Client: The target is erythronolide synthase from Streptosporangiales, possibly a single domain of it: MAPPGRWTRFALPASAPRVRLICLPCAGGGATAYRSWVRELAGAGVDVWPVQLPGRENRFEEDLPGSMEDLVEELLDQLGPALRAAPYALFGHSMGASIALALAFGARARGLPAPVRLFPSAGRPPNRPDPDPPAHSLPKAAFAERLRAYDAGSFLLREPELLEMFLPKLRGDFALFENYRPPDEEPLDCPFTVLGGLDDASVPAALLPAWADYTRGAFEVRLVAGGHLFLDSARDAVVRLVRGRLVPEAAG

The starting minibinder is: SKEDEELIEWLEKQMKENPKNKRLQGLGKHFLKQMKKGKVLPSLFPPMIKLVKKIIKEEKEKQ

Predicted complex (target, then binder):
Amino acid sequence: MAPPGRWTRFALPASAPRVRLICLPCAGGGATAYRSWVRELAGAGVDVWPVQLPGRENRFEEDLPGSMEDLVEELLDQLGPALRAAPYALFGHSMGASIALALAFGARARGLPAPVRLFPSAGRPPNRPDPDPPAHSLPKAAFAERLRAYDAGSFLLREPELLEMFLPKLRGDFALFENYRPPDEEPLDCPFTVLGGLDDASVPAALLPAWADYTRGAFEVRLVAGGHLFLDSARDAVVRLVRGRLVPEAAG
Amino acid sequence: SKEDEELIEWLEKQMKENPKNKRLQGLGKHFLKQMKKGKVLPSLFPPMIKLVKKIIKEEKEKQ
């Protein structure tokens, strides 16, 4: 199954993968966050598909759909054939954790196979909303202050013209997951492996068990060193955890 | 990464071709420093390119 051209990036063709791993980016991020996963996991039979959403990287000039529902419908249109063709898992970091959850519910609604595992990473569970006002609704200066929680935010804040170009994309991204309300439906049946950063002040570890409300399947929380951006700073640990859940060590 | 290397080479070329553009020299040195430290997300590469091109274009229009 060839990856859909505009909606994935860096993926390699695979004819019979053990599992397809659909990877979804954080707010302000893109498919490049997962580039190194593609080759590293291919040898284990994990066909990594880094999703490239509108509004970032090579799709910078495009607009993100205005709602999670619209985004999920488009992703399922593009990915649906691949999700039927092989076992698949969903991995999403921050905003991507919300997109992964929404995709799993959307896939069920379309009668597509369930994912073999969902990996919400550094995502605030939707049933524990942030009591602070939504970041996407804040005035520019206040929104920019929220970005200080990200390492890359200090670079962006020092470059006002760069911030002006990027801010609308960030607002759209934050609006997407901050406005997302999962459907009032039965929990999913697939297993969850929830990842969190030990030093993530924006998504404290104490919130992560609330993800269990979204599945009747197996559930676990795994913590790694690092803050909110541990996907990059603890990259090897994350890849090992994901591989360990997708590739049985003792499979004969 | 390959994309990092390509952007670095492109930026260095722009700086070399526009040596008297002080704004470009300052911004370019800062971008190169941060990129070499791995502190620039690839999602920022397109707006960085647009900003560099804008600065070059604005200097040409003043001449």
């Amino acid at each position: 199954m060839a990856p859909p051209g505009r909606w994935t990036r860096f993926a390699l063709p695979a004819s019979a993968p053990r599992v397809r791993l659909i990877c979804l980016p954080c707010a302000g991020g893109g498919a490049t966050a997962y580039r190194s996963w593609v080759r590293e996991l291919a040898g284990a039979g994990v066909d990594v598909w880094p999703v490239q959403l509108p509004g970032r990287e090579n799709r910078f000039e495009e607009d993100l759909p205005g709602s999670m529902e619209d985004l999920v419908e488009e992703l399922l249109d593009q990915l649906g054939p691949a999700l039927r063709a092989a076992p698949y898992a969903l991995f999403g970091h921050s905003m991507g954790a919300s997109i992964a959850l929404a995709l799993a519910f959307g896939a069920r609604a379309r009668g597509l196979p369930a994912p073999v595992r969902l990996f919400p990473s550094a995502g605030r569970p939707p049933n524990r909303p942030d009591p602070d006002p939504p970041a996407h609704s804040l005035p520019k200066a206040a929104f920019a202050e929220r970005l200080r929680a990200y390492d890359a935010g200090s670079f962006l804040l020092r470059e006002p013209e760069l911030l002006e170009m990027f801010l609308p994309k960030l607002r759209g991204d934050f609006a997407l997951f901050e406005n997302y309300r999962p459907p009032d439906e039965e929990p999913l049946d697939c297993p969850f492996t929830v990842l969190g950063g030990l030093d993530d002040a924006s998504v404290p570890a104490a919130l992560l068990p609330a993800w269990a409300d979204y599945t009747r399947g197996a559930f676990e929380v795994r913590l790694v060193a690092g803050g909110h951006l541990f996907l990059d700073s603890a990259r090897d640990a994350v890849v090992r955890l994901v591989r360990g859940r997708l590739v049985p060590e003792a499979a004969g | 990464s390959k994309e990092d290397e390509e952007l670095i080479e492109w930026l260095e070329k722009q700086m070399k071709e526009n040596p008297k553009n002080k704004r470009l020299q300052g911004l370019g040195k800062h971008f190169l420093k941060q990129m070499k430290k791995g502190k620039v997300l690839p999602s920022l590469f397109p707006p960085m390119i647009k900003l560099v091109k804008k600065i070059i274009k604005e200097e040409k229009e003043k001449q």

Consultant: Every structure and binding outcome here is computed, and none is measured.

Client: In the binder's third helix, Pro46 rests on the target's Glu57 and Phe60, while Lys50 pairs with Glu61 and touches Met165. True or false: P46A with K50T would favor binding.

Consultant: False; it is predicted to disfavor binding. No reliable pose emerges. Threonine cannot keep the salt bridge and alanine offers less surface, but either could be responsible.

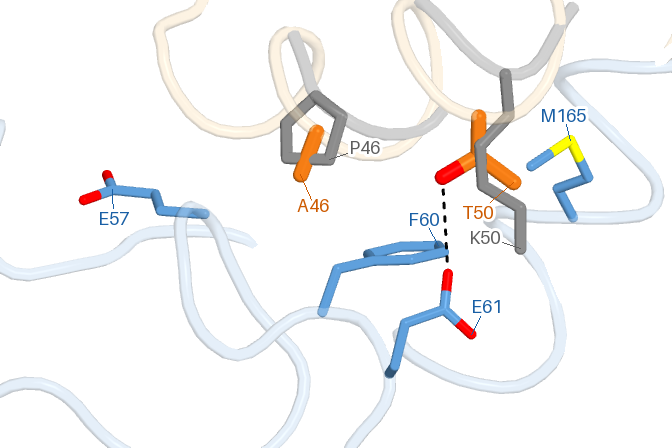
P46A and K50T near the target's Glu57, Phe60, Glu61 and Met165, with old side chains gray, new ones orange and target residues blue. Each close-up shows one of several predicted models, with close polar atoms joined by dashes; some don't hold up in repeat predictions, and the text doesn't count them.

Client: The binder's Glu3, in helix one, pairs with the target's Arg35, and Lys50 with Glu61. Does E3I with K50H make a weaker binder?

Consultant: Yes, weaker by prediction, and its placement is uncertain. Isoleucine is uncharged and histidine mostly so, which probably costs both salt bridges.

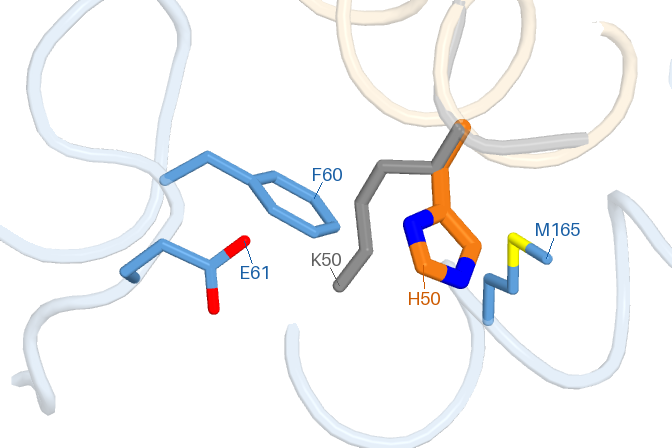
K50H, laid onto the earlier design's pose, near the target's Phe60, Glu61 and Met165.

Client: The binder's Gln34, in helix two, lies against the target's Phe155. What is the expected affinity change for Q34N?

Consultant: An increase, making this the current lead. Asparagine meets the same ring. The shorter amide may fit better, though the contacts don't show why.

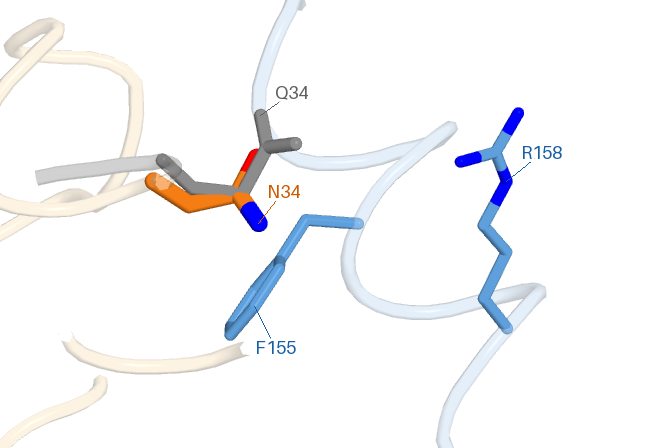
Q34N beside the target's Phe155 and Arg158.

Client: Early in helix three, the binder's Pro42 touches the target's Thr32 and Glu57. Does P42V strengthen or weaken the complex?

Consultant: It weakens it greatly in the prediction, leaving no trustworthy pose. Valine branches close to the backbone, which may suit this helix start badly.

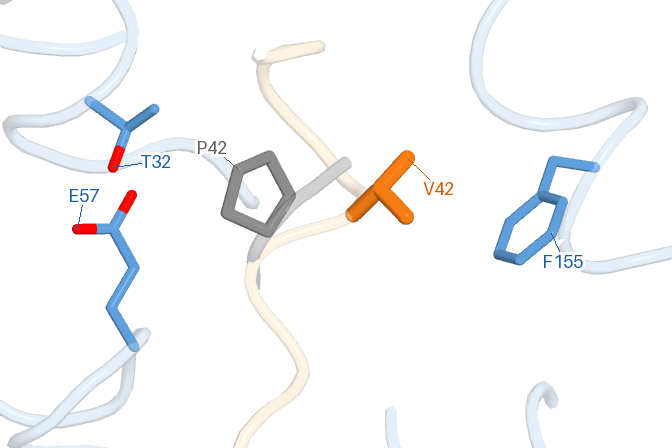
P42V near the target's Thr32, Glu57 and Phe155.

Client: The binder's Ser43 hydrogen-bonds to the backbone of the target's Gly28 and touches Phe166. How does S43R look?

Consultant: Poor; predicted binding deteriorates, with no dependable placement. Arginine is probably too large for a spot so near the target's backbone.

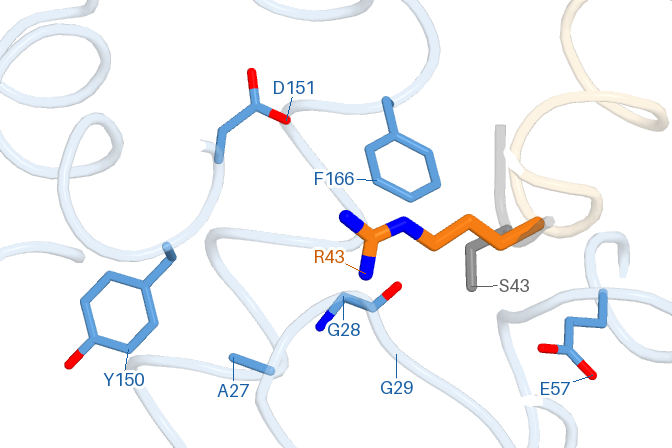
S43R among target residues including Gly28, Gly29, Glu57 and Phe166.

Client: The binder's Asn34 touches the target's Phe155, and Met48 in helix three touches Phe155 and Leu162. True or false: N34V with M48Y would favor binding.

Consultant: False; modelled binding falls and the pose is unresolved. Tyrosine may crowd a patch that flexible methionine fits, or the amide may be missed.

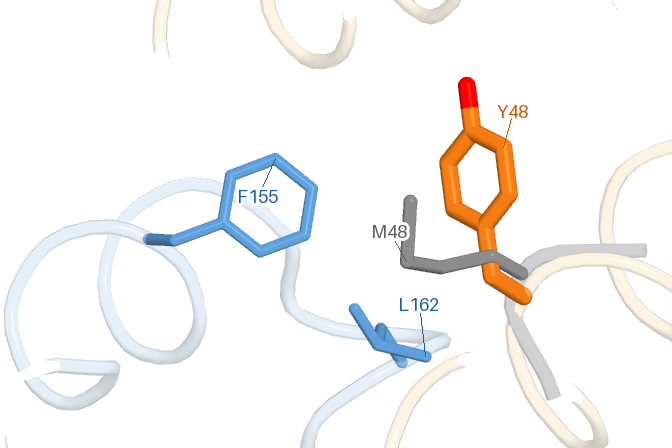
M48Y beside the target's Phe155 and Leu162.

Client: The binder's Ser1 has no steady contact. His30, in helix two, touches the target's Phe155 and hydrogen-bonds to Glu159. Does S1D with H30R weaken binding?

Consultant: No, it is predicted to strengthen it, and both enter the current lead. Asp1 forms a salt bridge with the target's Arg35, and Arg30 with Glu159. The binder's Asn34 gains a hydrogen bond to Arg158, while its Phe31 leaves Glu159 and its Leu44 leaves Phe155. Matching charges plausibly helps, though the credit can't be divided.

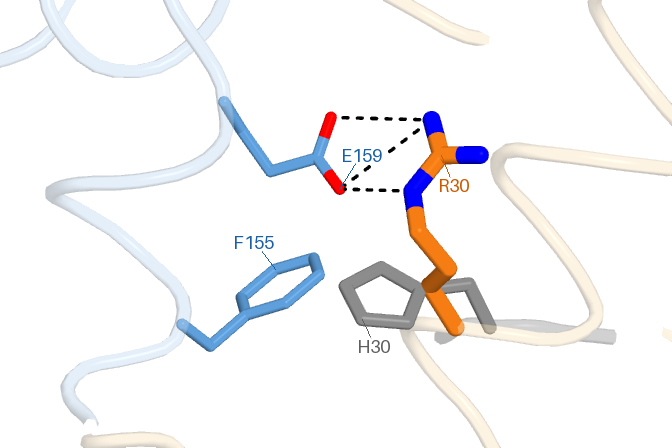
H30R near the target's Phe155 and Glu159.

Client: The binder's Asp4, in helix one, has no lasting contact; Ser43 still meets the target's Gly28 and Phe166. What affinity change is expected from D4E with S43A?

Consultant: An increase, so both are kept. Glu4 makes no steady contact, and Ala43 only grazes the target. The binder's Phe31 and Leu44 regain their lost contacts and Pro47 reaches the target's Phe166, although the binder's Lys54 loses its bridge to Glu161. Serine's hydrogen bond seems dispensable, and both replacements may favor a helix.

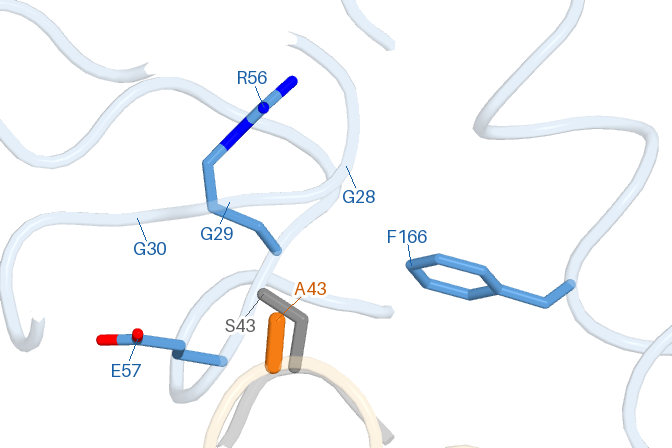
S43A near the target's Gly28, Gly29, Glu57 and Phe166.

Client: The binder's loop residue Val40 rests on the target's Phe155, Pro42 rests on Thr32, and Phe45 in helix three has no steady partner. Do V40G, P42V and F45Y together strengthen or weaken the complex?

Consultant: They weaken the modelled complex sharply. The pose shifts, Gly40 loses the target's Phe155, Val42 just brushes Thr32, and Tyr45 skims Glu57 and Asn58. P42V is the natural suspect, given its result alone, though glycine may also loosen the loop.

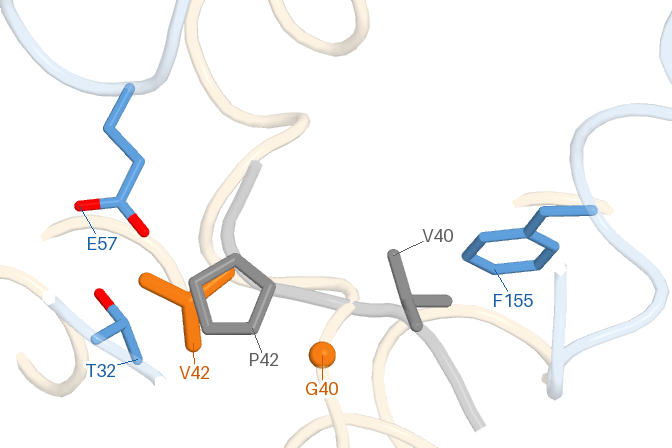
P42V and V40G near the target's Thr32, Glu57 and Phe155.

Client: The binder's Ile8, Gly28 and Phe45, one per helix, have no steady target contacts. How does I8A with G28I and F45Y look?

Consultant: Promising: computed binding improves, and all three join the current lead. None gains a stable contact, and the binder's Phe31 and Leu44 again leave the target's Glu159 and Phe155. The contacts don't explain the gain; perhaps replacing a helical glycine steadies the fold.

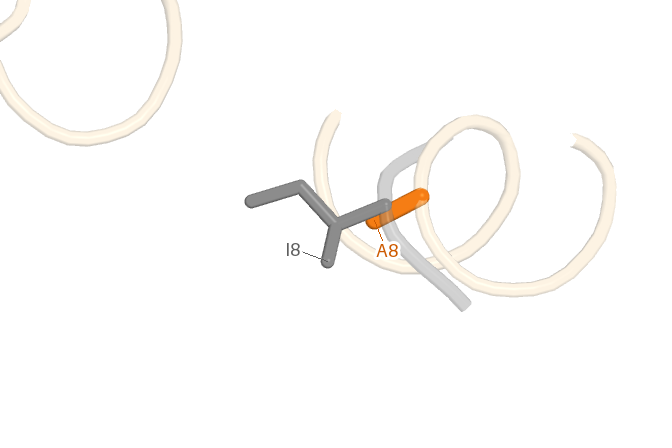
I8A, with no target residue close enough to be drawn.

Client: The binder's Lys50 touches the target's Phe60 and pairs with Glu61; Leu51 lies against Glu161, Leu162 and Met165. True or false: K50N with L51F would favor binding.

Consultant: False; predicted binding drops steeply, with no convincing pose. Asparagine gives up the charge, and phenylalanine may overfill leucine's space. Every variant replacing Lys50 so far fares worse, but each carries a second mutation.

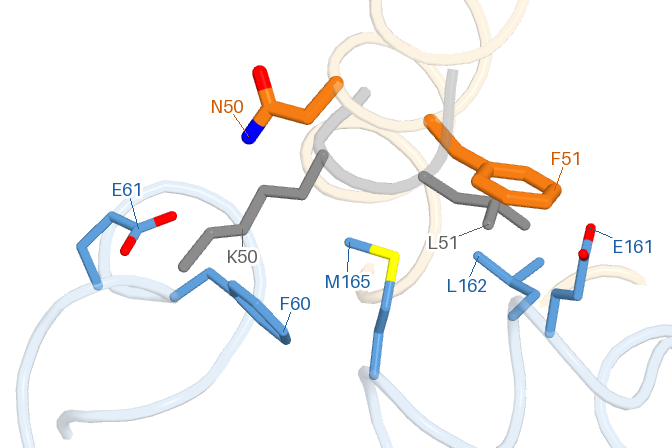
L51F and K50N near the target's Phe60, Glu61, Glu161, Leu162 and Met165.

Client: The binder's Asn34 touches the target's Phe155 and hydrogen-bonds to Arg158. Does N34K make a weaker binder?

Consultant: Yes, far weaker in the model. Lysine still meets Phe155 but loses the hydrogen bond, and the binder's Phe31 and Val40 lose contact with Leu162 and Phe155, respectively. A long, positive side chain probably sits badly beside Arg158.

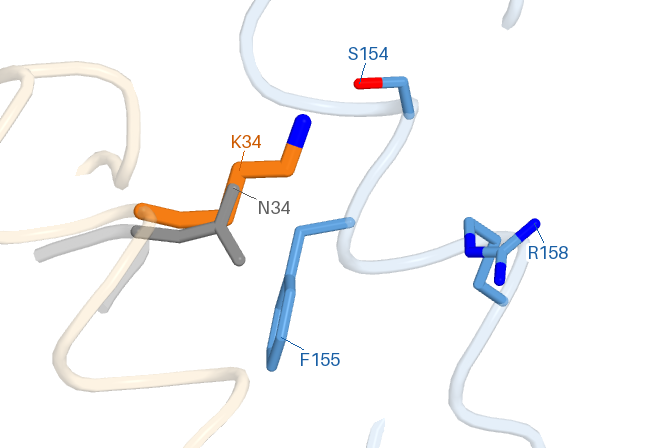
N34K near the target's Ser154, Phe155 and Arg158.

Client: The binder's Pro42 rests on the target's Thr32. What affinity change is expected for P42K?

Consultant: None to speak of, so the current lead stands. Lysine keeps that contact despite the like charge of the target's Arg35 nearby. Proline thus seems replaceable, and valine's trouble may be its branching.

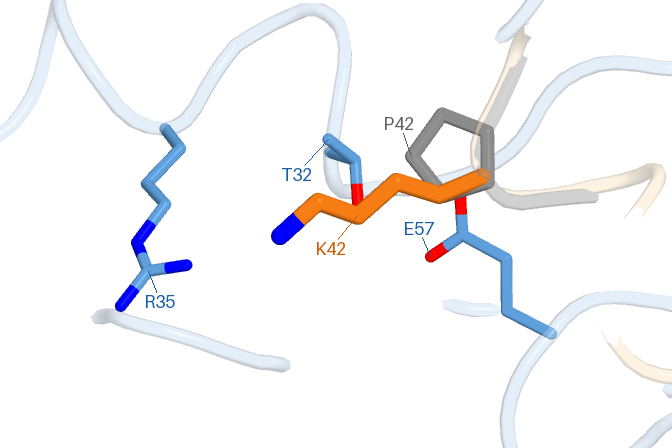
P42K near the target's Thr32, Arg35 and Glu57.

Client: The binder's Asn34 meets the target's Phe155 and Arg158, and Ile55 in helix three grazes Glu161. Does N34Y with I55N strengthen or weaken the complex?

Consultant: It is predicted to weaken it considerably. Tyr34 contacts both partners and keeps a hydrogen bond to Arg158, but Asn55 has no steady contact and the binder's Phe31 loses Leu162. Tyrosine's bulk may disturb the fit, or losing isoleucine may undermine the fold.

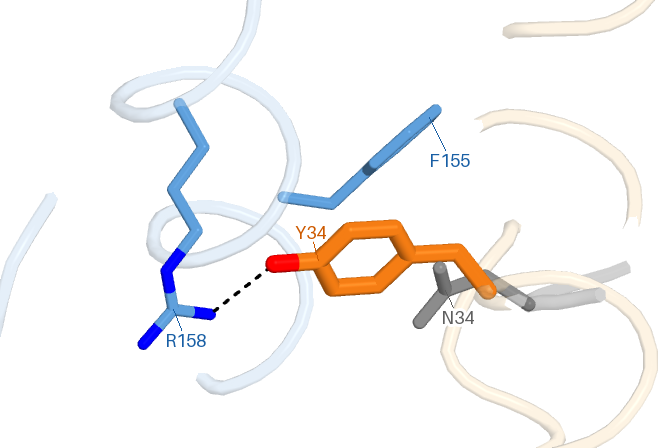
N34Y beside the target's Phe155 and Arg158.

Client: The binder's Ala43 lightly touches the target's Gly28, Gly29, Glu57 and Phe166. How does A43M look?

Consultant: Very poor; computed binding deteriorates badly. Methionine presses on Gly28 and Phe166, while the binder's Phe31 loses Leu162. As with arginine, a large side chain here may prop the surfaces apart.

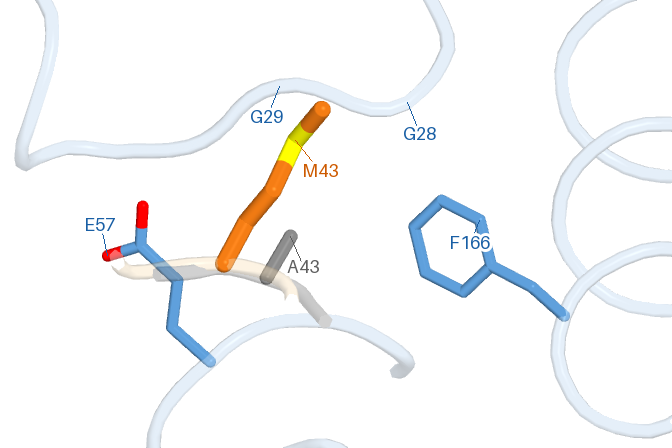
A43M near the target's Gly28, Gly29, Glu57 and Phe166.

Client: Which design is best overall?

Consultant: The one carrying S1D, D4E, I8A, G28I, H30R, Q34N, S43A and F45Y. It has a confidently modelled interface and far better predicted binding than the start: DKEEEELAEWLEKQMKENPKNKRLQGLIKRFLKNMKKGKVLPALYPPMIKLVKKIIKEEKEKQ

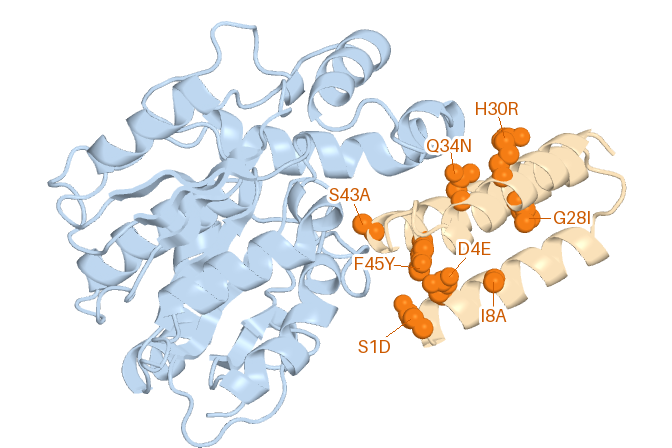
The final complex, with the target pale blue, the binder pale orange and side chains that differ from the start as orange spheres.

Client: What does this target want from a binder?

Consultant: The predictions favor a nonpolar center. The binder's Phe31, Val40, Leu44, Pro46, Pro47, Met48 and Leu51 cover the target's Phe60, Phe155, Leu156, Leu162, Met165 and Phe166. Around it they favor complementary charges: the binder's Asp1 and Glu3 face the target's Arg35 and Arg9, while its Arg23, Arg30 and Lys50 face Glu161, Glu159 and Glu61.

They also favor a short amide at binder position 34, a small residue at 43, and proline or lysine at 42. They argue against lysine at 34, valine at 42 and bulk at 43. Less certainly, since these changes come paired with others, they discourage replacing Lys50 or putting aromatics at 34, 48 or 51.